# Mutating a nanobody against a HicB-like antitoxin

The surface this nanobody covers is a helix, mixing acidic and hydrophobic side chains, and the strand and loop beside it. It belongs to a HicB-like antitoxin domain-containing protein from unclassified Desulfobacteraceae. All structures and effects on binding here are a model's best guesses, not measurements.

Target sequence: MLQNYPVNIIPDENSTVIACFPDVPEAMTVGTDEANALEWAQDALVVALSSYMDDRRDIPEPSFPEPGQKTVPLPSSFAVKLKIYQTKHHQIIKEAA

Starting nanobody: QVQLQESGGGLVQAGDSLRLSCAASGRTSSIFAMGWFRQAPGKEREFVAGIGWIRGLTHYADFVKGRFTISRDNVKNTVYLQMNSLKPEDTAVYYCAAIRLSGYVGGAEWYDYWGQGTQVTVSS

This is the structural model for those sequences.
């Protein structure tokens, strides 16, 4: 399910908050507080996953959230684009085998 | 893989306005955010303003105090810094910069790509 990615929220020593995605290591950001960090985190996730598509890679699937993790949803239109990409990407790999 | 080209700097008088532009080219789909920094002679480079590439989220340094506004044009892949009520203290080289993939918009160490800078001089 390519819609909700678990995110770790970690306090930083400078009164800021780090948001990072276990399933998408390229996606991380810092915010002034948790709400701000989560807002920027959605953008970081979209940019990182777009890079996977540009590079013709398999999209990392979201893990199930563990206790203490929050989730970040993909924007609906982006999630559709990502699903279309993933379907086509898997079809090409199977046909090339 | 991203190139940044600043324009719009110059010499102005205190109280004037100036608009800086920064055009991004290359693999712009990897840009997470763009920002402006400045460096006056004998001082460290400091963050001015930043804008997120996806949704246009903004972040400003405290000293800006509403005098500067960052904006973008997604069609032209261009970021603008509108600088109003300029003071002699704003005299500096202004640098456009971009973060690849992810990072902190307010932290210079997160910026992967840098323009060559444009001089802004504010006379009294």
């Amino acid at each position: 399910m390519l819609q909700n990615y678990p995110v770790n929220i970690i306090p930083d020593e400078n009164s800021t908050v780090i948001a990072c995605f276990p399933d998408v290591p390229e996606a991380m950001t810092v915010g002034t507080d948790e709400a701000n960090a989560l807002e920027w985190a959605q953008d970081a996730l979209v940019v990182a996953l777009s890079s996977y598509m540009d590079d013709r890679r398999d999209i990392p699937e979201p893990s199930f959230p563990e206790p203490g993790q929050k989730t970040v949803p993909l924007p609906s239109s982006f999630a559709v684009k990502l699903k279309i990409y993933q379907t086509k990407h898997h079809q090409i790999i199977k046909e090339a085998a | 893989q991203v190139q940044l080209q600043e324009s719009g700097g110059g010499l102005v008088q205190a109280g004037d306005s100036l608009r800086l532009s920064c055009a991004a080219s290359g693999r712009t789909s990897s840009i997470f955010a763009m920002g402006w920094f400045r460096q006056a002679p004998g001082k460290e480079r400091e963050f001015v303003a930043g804008i997120g590439w996806i949704r246009g989220l903004t972040h400003y340094a405290d000293f800006v105090k509403g005098r500067f506004t960052i904006s973008r044009d997604n069609v032209k892949n261009t970021v603008y810094l509108q600088m109003n009520s300029l003071k002699p203290e704003d005299t500096a080289v202004y640098y456009c910069a971009a973060i690849r993939l992810s990072g902190y918009v307010g932290g210079a160490e997160w910026y992967d790509y840098w323009g060559q800078g444009t001089q802004v001089t504010v006379s009294s």

All mutations are in the nanobody, which is numbered sequentially rather than by an antibody scheme.

## Leucine 57 to threonine

Predicted binding for the threonine variant is far weaker than for the starting design. Both side chains rest against target Glu39 and Trp40, but small, polar threonine probably covers the tryptophan ring less well. Leucine stays.

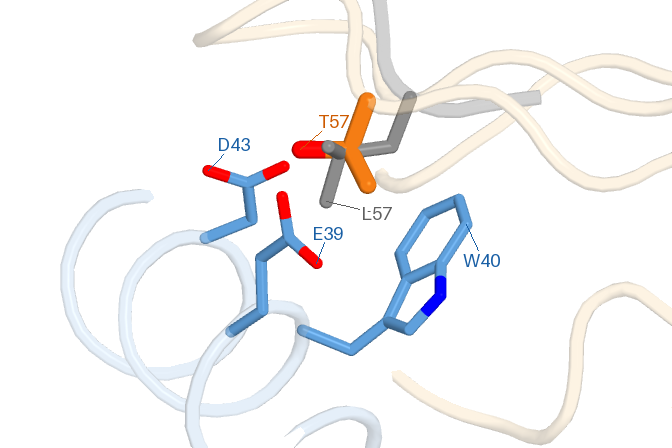
Leucine 57 (gray, old) to threonine (orange, new), with target Glu39, Trp40 and Asp43 in blue. Each close-up shows one of several predicted models, with close polar atoms joined by dashes; the text follows the consensus of the predictions, so the two can differ.

## Tyrosine 104 to tryptophan

Tryptophan here improves predicted binding and is kept. In CDR3, tyrosine touches only target Val30, while the larger ring also reaches Gly31, plausibly burying more of the strand.

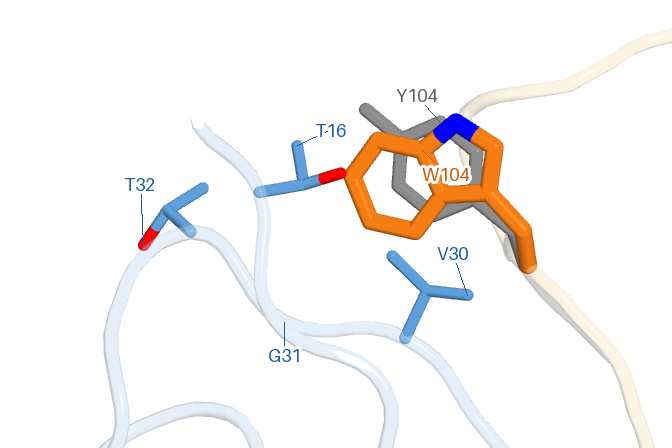
Tyrosine 104 to tryptophan, beside target Val30, Gly31 and Thr32.

## Arginine 27 to tyrosine

With this mutation, the target is expected to be bound about as well as by the best design so far. A salt bridge to target Asp55 gives way to a hydrogen bond and packing with Asp54, apparently an even trade. Arginine stays.

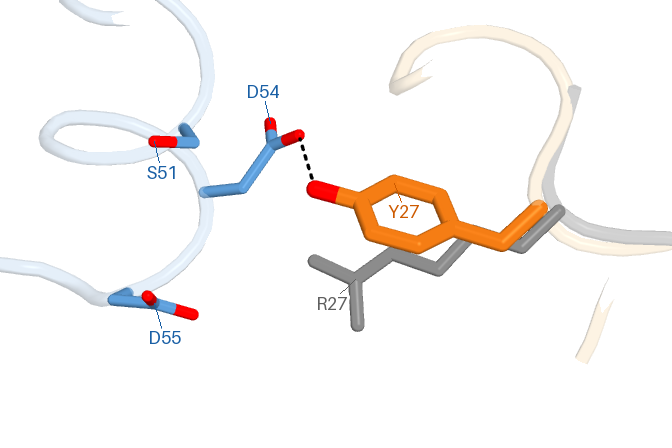
Arginine 27 to tyrosine, near target Asp54 and Asp55.

## Arginine 27 to tyrosine, tryptophan 53 to methionine, isoleucine 54 to valine

Modelled binding is stronger than for the best design so far, and all three mutations carry forward. Tyr27 again engages target Asp54, position 53 has no stable contact either way, and Val54 keeps target Asp43 and Val46 while losing Val47. Since Tyr27 alone is neutral, the other two probably contribute, though the contacts don't show how.

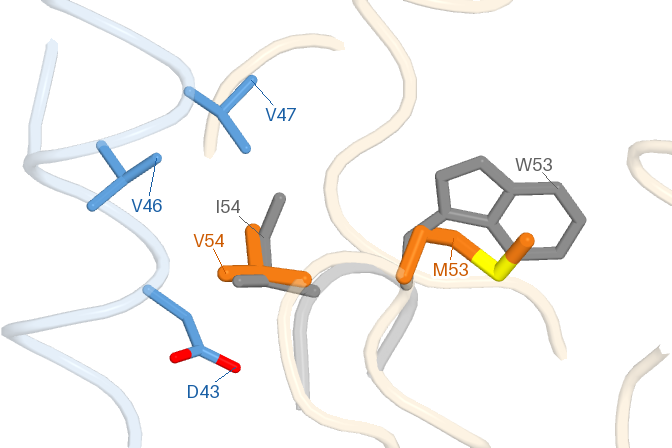
Isoleucine 54 to valine and tryptophan 53 to methionine, with target Asp43, Val46 and Val47.

## Phenylalanine 32 to tryptophan

This swap does essentially nothing to predicted binding and is set aside. Tryptophan keeps target Trp40, Asp43 and Ala44, adds Thr29 and Val47, and hydrogen-bonds to Trp40's backbone. Nanobody Gly103 shifts a hydrogen bond from target Thr29 to Val30. More contacts need not mean a better design.

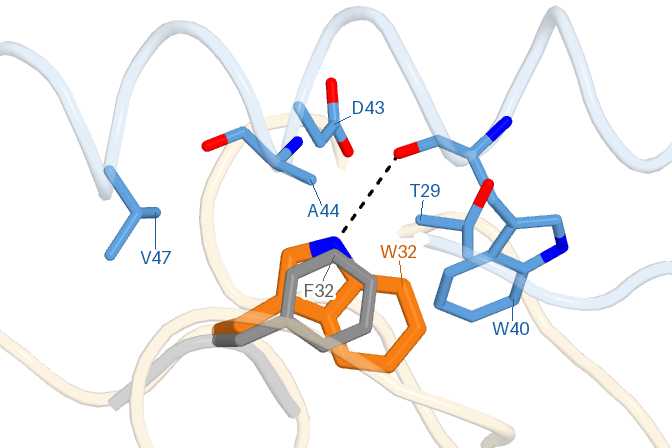
Phenylalanine 32 to tryptophan, among target Thr29, Trp40 and Val47.

## Phenylalanine 32 to leucine, leucine 57 to tyrosine, leucine 101 to isoleucine

After these mutations, the target is predicted to be bound far more weakly, so none is kept. Leu32 loses target Trp40, Tyr57 retains leucine's partners, and Ile101 adds target Val47 and Ala48. Nanobody Ser102 also loses contact with target Ala27 and its hydrogen bond to Met28. Uncovering Trp40 may matter, but no single cause is isolated.

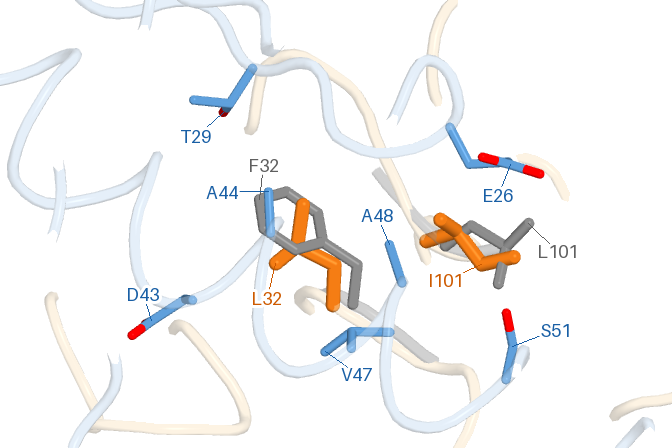
Phenylalanine 32 to leucine and leucine 101 to isoleucine, with target Glu26, Asp43 and Val47.

## Valine 54 to tyrosine, serine 102 to alanine, tryptophan 104 to isoleucine

Computed binding falls far below the best design so far, and the variant is dropped. It has no reliable placement, so its contacts are unknown. Alanine lacks the hydroxyl of Ser102, which hydrogen-bonds to the target backbone at Glu26 and Met28. Tyrosine may also crowd the helix, and isoleucine may cover less strand.

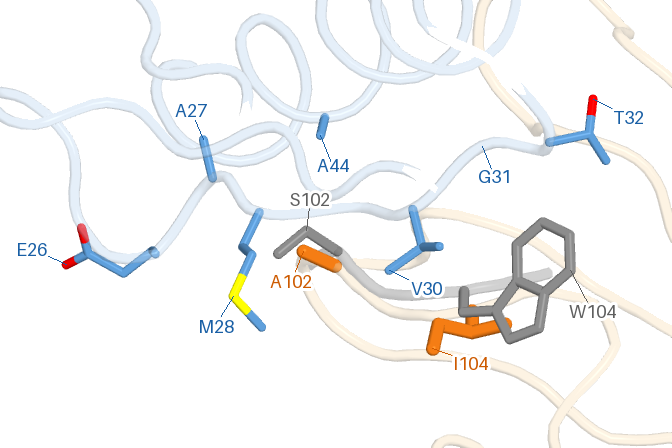
Serine 102 to alanine and tryptophan 104 to isoleucine, with target Glu26, Met28 and Val30.

## Serine 30 to leucine, glycine 52 to valine, leucine 57 to methionine

These mutations sharply reduce predicted binding and are discarded. Ser30 and Gly52 only graze target Val47 and Trp40, respectively, and Leu57 lies against Glu39 and Trp40. Added bulk might not fit, but the variant's position is too uncertain to tell.

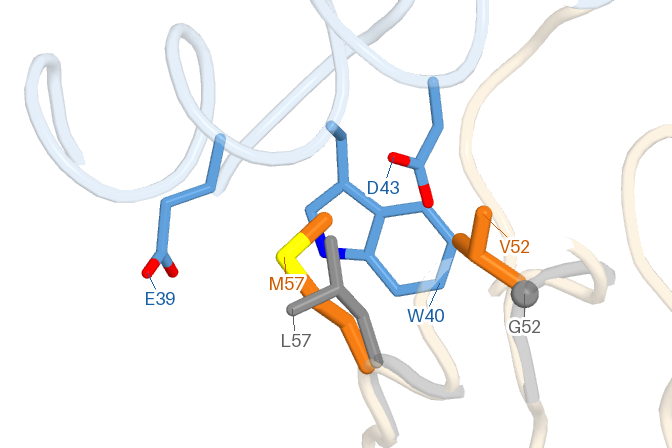
Leucine 57 to methionine and glycine 52 to valine, overlaid on the earlier design's pose by target Glu39, Trp40 and Asp43.

## Isoleucine 51 to phenylalanine, leucine 101 to serine, tryptophan 110 to leucine

This variant is expected to hold the target less well than the best design so far, which stands. Position 51 still just brushes target Trp40, while the smaller residues at 101 and 110 let go of target Glu26 and Met28. Nanobody Tyr27 also loses target Asp54. Reduced packing is a plausible cause.

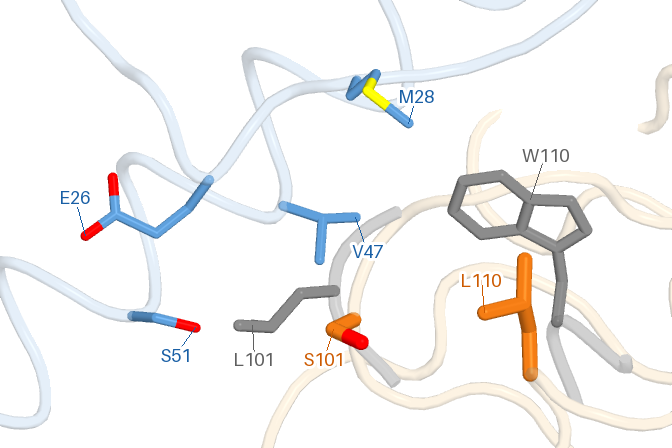
Leucine 101 to serine and tryptophan 110 to leucine, near target Glu26 and Met28.

## Tyrosine 27 to alanine, alanine 33 to glycine, arginine 55 to serine

Predicted affinity is lower for this trio, so it is dropped. Ala27 loses target Asp54, and Gly33 gives up a faint touch on target Trp40. Ser55 hydrogen-bonds to target Asp43 but lacks arginine's salt bridge there and its hydrogen bonds to Glu39 and Gln42, probably part of the cost.

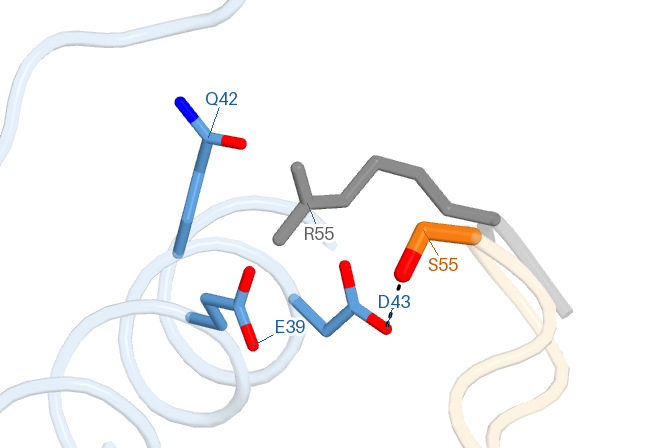
Arginine 55 to serine, facing target Glu39, Gln42 and Asp43.

## Alanine 108 to glutamate

Glutamate leaves modelled binding essentially unchanged and is not adopted. Neither residue makes lasting contact with the target, which may explain the indifference to charge.

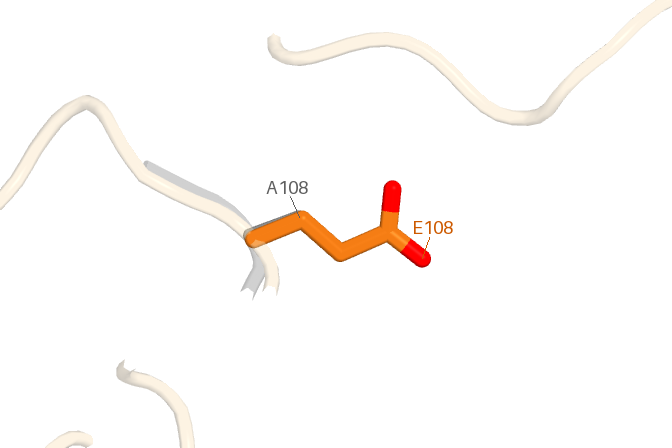
Alanine 108 to glutamate, with no target residue close enough to draw.

## Serine 30 to glycine, valine 54 to leucine, tryptophan 104 to phenylalanine

With these changes, the target is predicted to be bound less tightly, and none carries forward. Positions 30 and 54 keep their partners, but Phe104 loses target Gly31, and nanobody Tyr27 loses target Asp54. This fits a preference for the larger ring at 104 without isolating it.

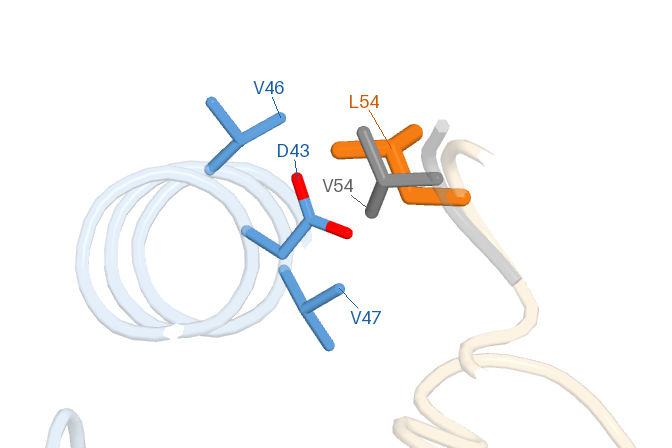
Valine 54 to leucine, beside target Asp43, Val46 and Val47.

## Phenylalanine 32 to tryptophan, serine 102 to glycine, aspartate 112 to asparagine

Computed binding is stronger than for the best design so far, and all three are kept. Trp32 again broadens its contacts, while Gly102 gives up serine's hydrogen bonds. Nanobody Gly103 now pairs with the backbone of target Val30 as well as Met28, and Trp104 reaches target Thr32. Position 112 remains without a stable contact.

Trp32 alone is neutral, so its companions seem to matter. Glycine may help the loop settle, and asparagine removes a negative charge from a nanobody facing an acidic surface.

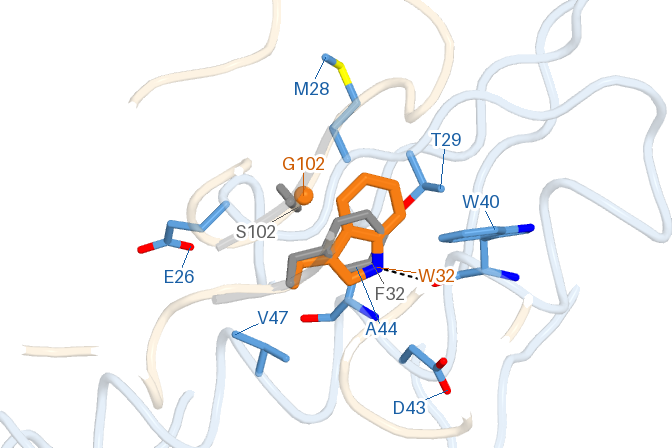
Phenylalanine 32 to tryptophan and serine 102 to glycine, with target Glu26, Met28, Thr29 and Trp40.

## Glycine 103 to arginine

Arginine greatly reduces predicted binding, so glycine stays. The backbone pairing survives, and arginine adds contacts with target Met28 and Thr29. However, nanobody Trp110, Trp104 and Ser29 lose target Met28, Thr32 and Asp54, respectively. The long side chain may displace Trp110 and shift the interface.

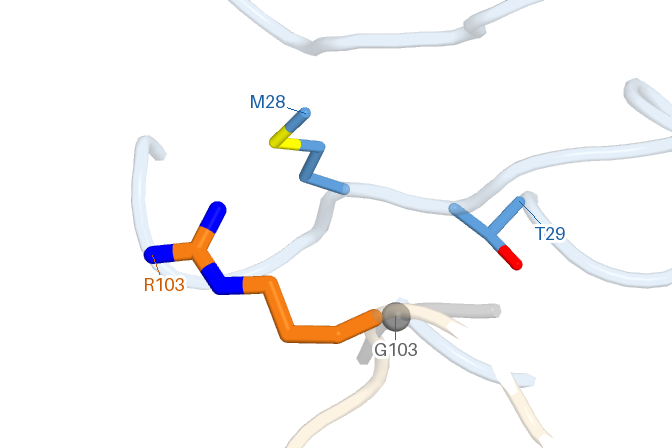
Glycine 103 to arginine, beside target Met28 and Thr29.

## Arginine 55 to tyrosine

With tyrosine here, the target is expected to be bound less well, and arginine stays. The ring lies against target Asp43 and Pro75, but the Asp43 salt bridge and the hydrogen bonds to Glu39 and Gln42 disappear. Packing seems a poor substitute for positive charge on this acidic patch.

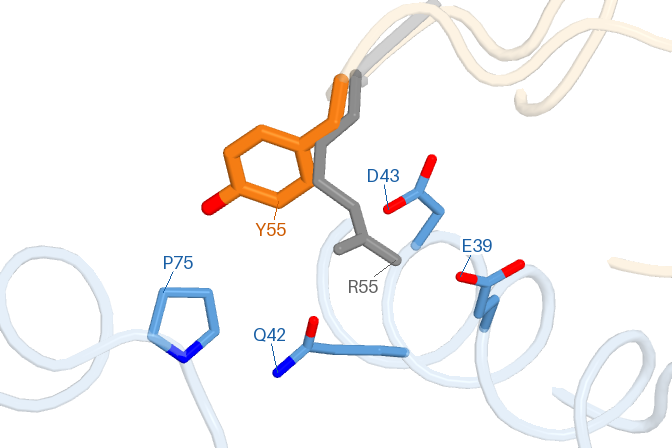
Arginine 55 to tyrosine, with target Glu39, Gln42, Asp43 and Pro75.

## Serine 29 to phenylalanine, arginine 55 to leucine, glycine 103 to isoleucine

Predicted binding is far below the best design so far, and the variant is discarded. No trustworthy complex emerges. Hydrophobic side chains cannot reproduce Ser29's hydrogen bond to target Asp54 or Arg55's polar network, and isoleucine may crowd the target strand.

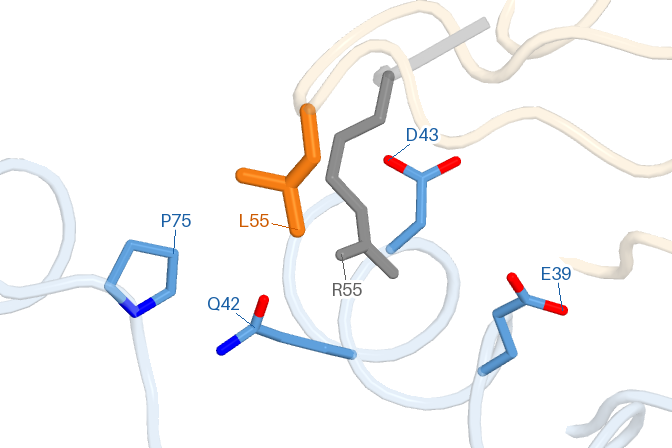
Arginine 55 to leucine, with target Glu39, Gln42 and Asp43.

## Leucine 101 to phenylalanine

Phenylalanine makes essentially no difference to computed binding, so leucine remains. The ring keeps target Glu26 and exchanges Val47 for Ser51, suggesting room for either hydrophobic shape.

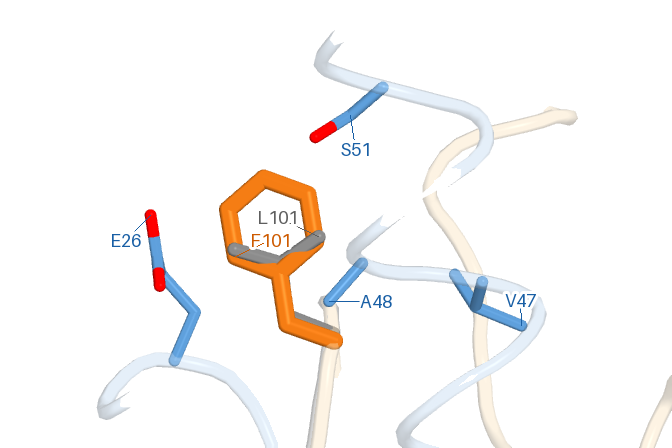
Leucine 101 to phenylalanine, near target Glu26, Val47 and Ser51.

## Tryptophan 32 to tyrosine

The tyrosine variant is expected to bind about as well as the best design so far, and is not adopted. It loses target Thr29, Val47 and the backbone hydrogen bond but still covers Trp40, Asp43 and Ala44, apparently the contacts that count.

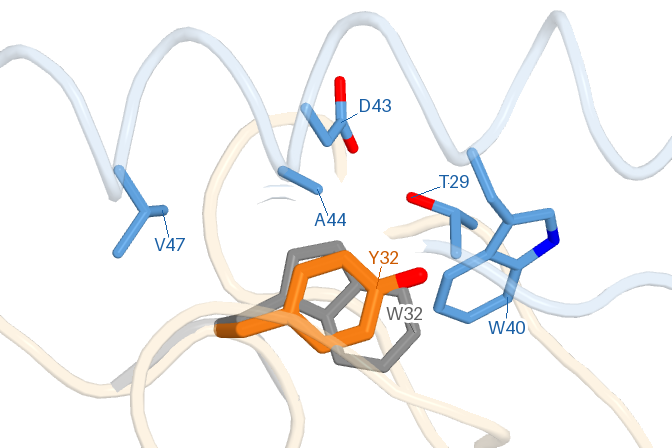
Tryptophan 32 to tyrosine, among target Trp40, Asp43 and Ala44.

## Arginine 55 to asparagine, leucine 57 to tyrosine, tryptophan 104 to asparagine

Modelled binding is far weaker with these mutations, and they are dropped. The variant cannot be placed reliably. Losing both the charge facing target Asp43 and the ring over Val30 probably hurts, as may replacing the leucine beside target Trp40.

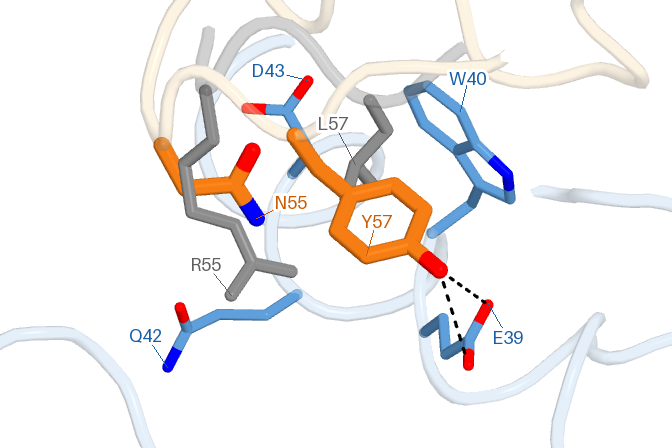
Arginine 55 to asparagine and leucine 57 to tyrosine, with target Glu39, Trp40 and Asp43.

## What this target wants from a binder

The best design overall carries Tyr27, Trp32, Met53, Val54, Gly102, Trp104 and Asn112. It is predicted to bind far better than the start, through a confidently modelled interface.

Final nanobody: QVQLQESGGGLVQAGDSLRLSCAASGYTSSIWAMGWFRQAPGKEREFVAGIGMVRGLTHYADFVKGRFTISRDNVKNTVYLQMNSLKPEDTAVYYCAAIRLGGWVGGAEWYNYWGQGTQVTVSS

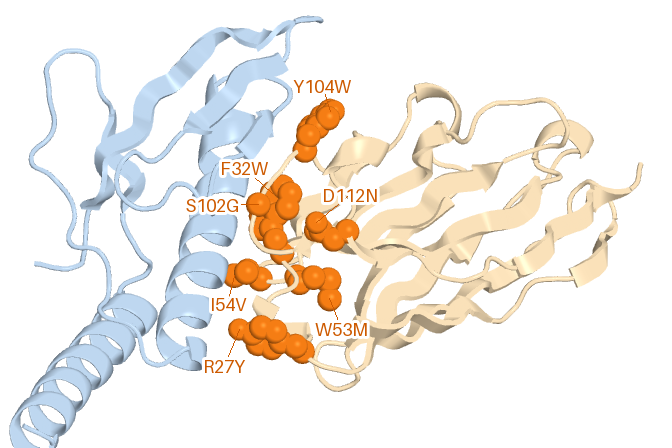
The final complex, with the target pale blue, the nanobody pale orange and its mutated side chains as orange spheres.

Along the target strand, the predictions favor glycine at nanobody position 103 for backbone pairing, a broad tryptophan at 104, and Trp110 against target Met28. On the helix, they favor an aromatic ring at 32 and leucine at 57, joining nanobody Val105 around target Trp40, with positively charged Arg55 facing target Asp43. Valine suits position 54, leucine or phenylalanine suits 101, and hydrogen-bonding side chains at 27 and 29 meet the target's acidic edge.

The predictions argue against a bulky arginine at 103, a small polar residue at 57, a smaller side chain at 104, and removing the positive charge at 55.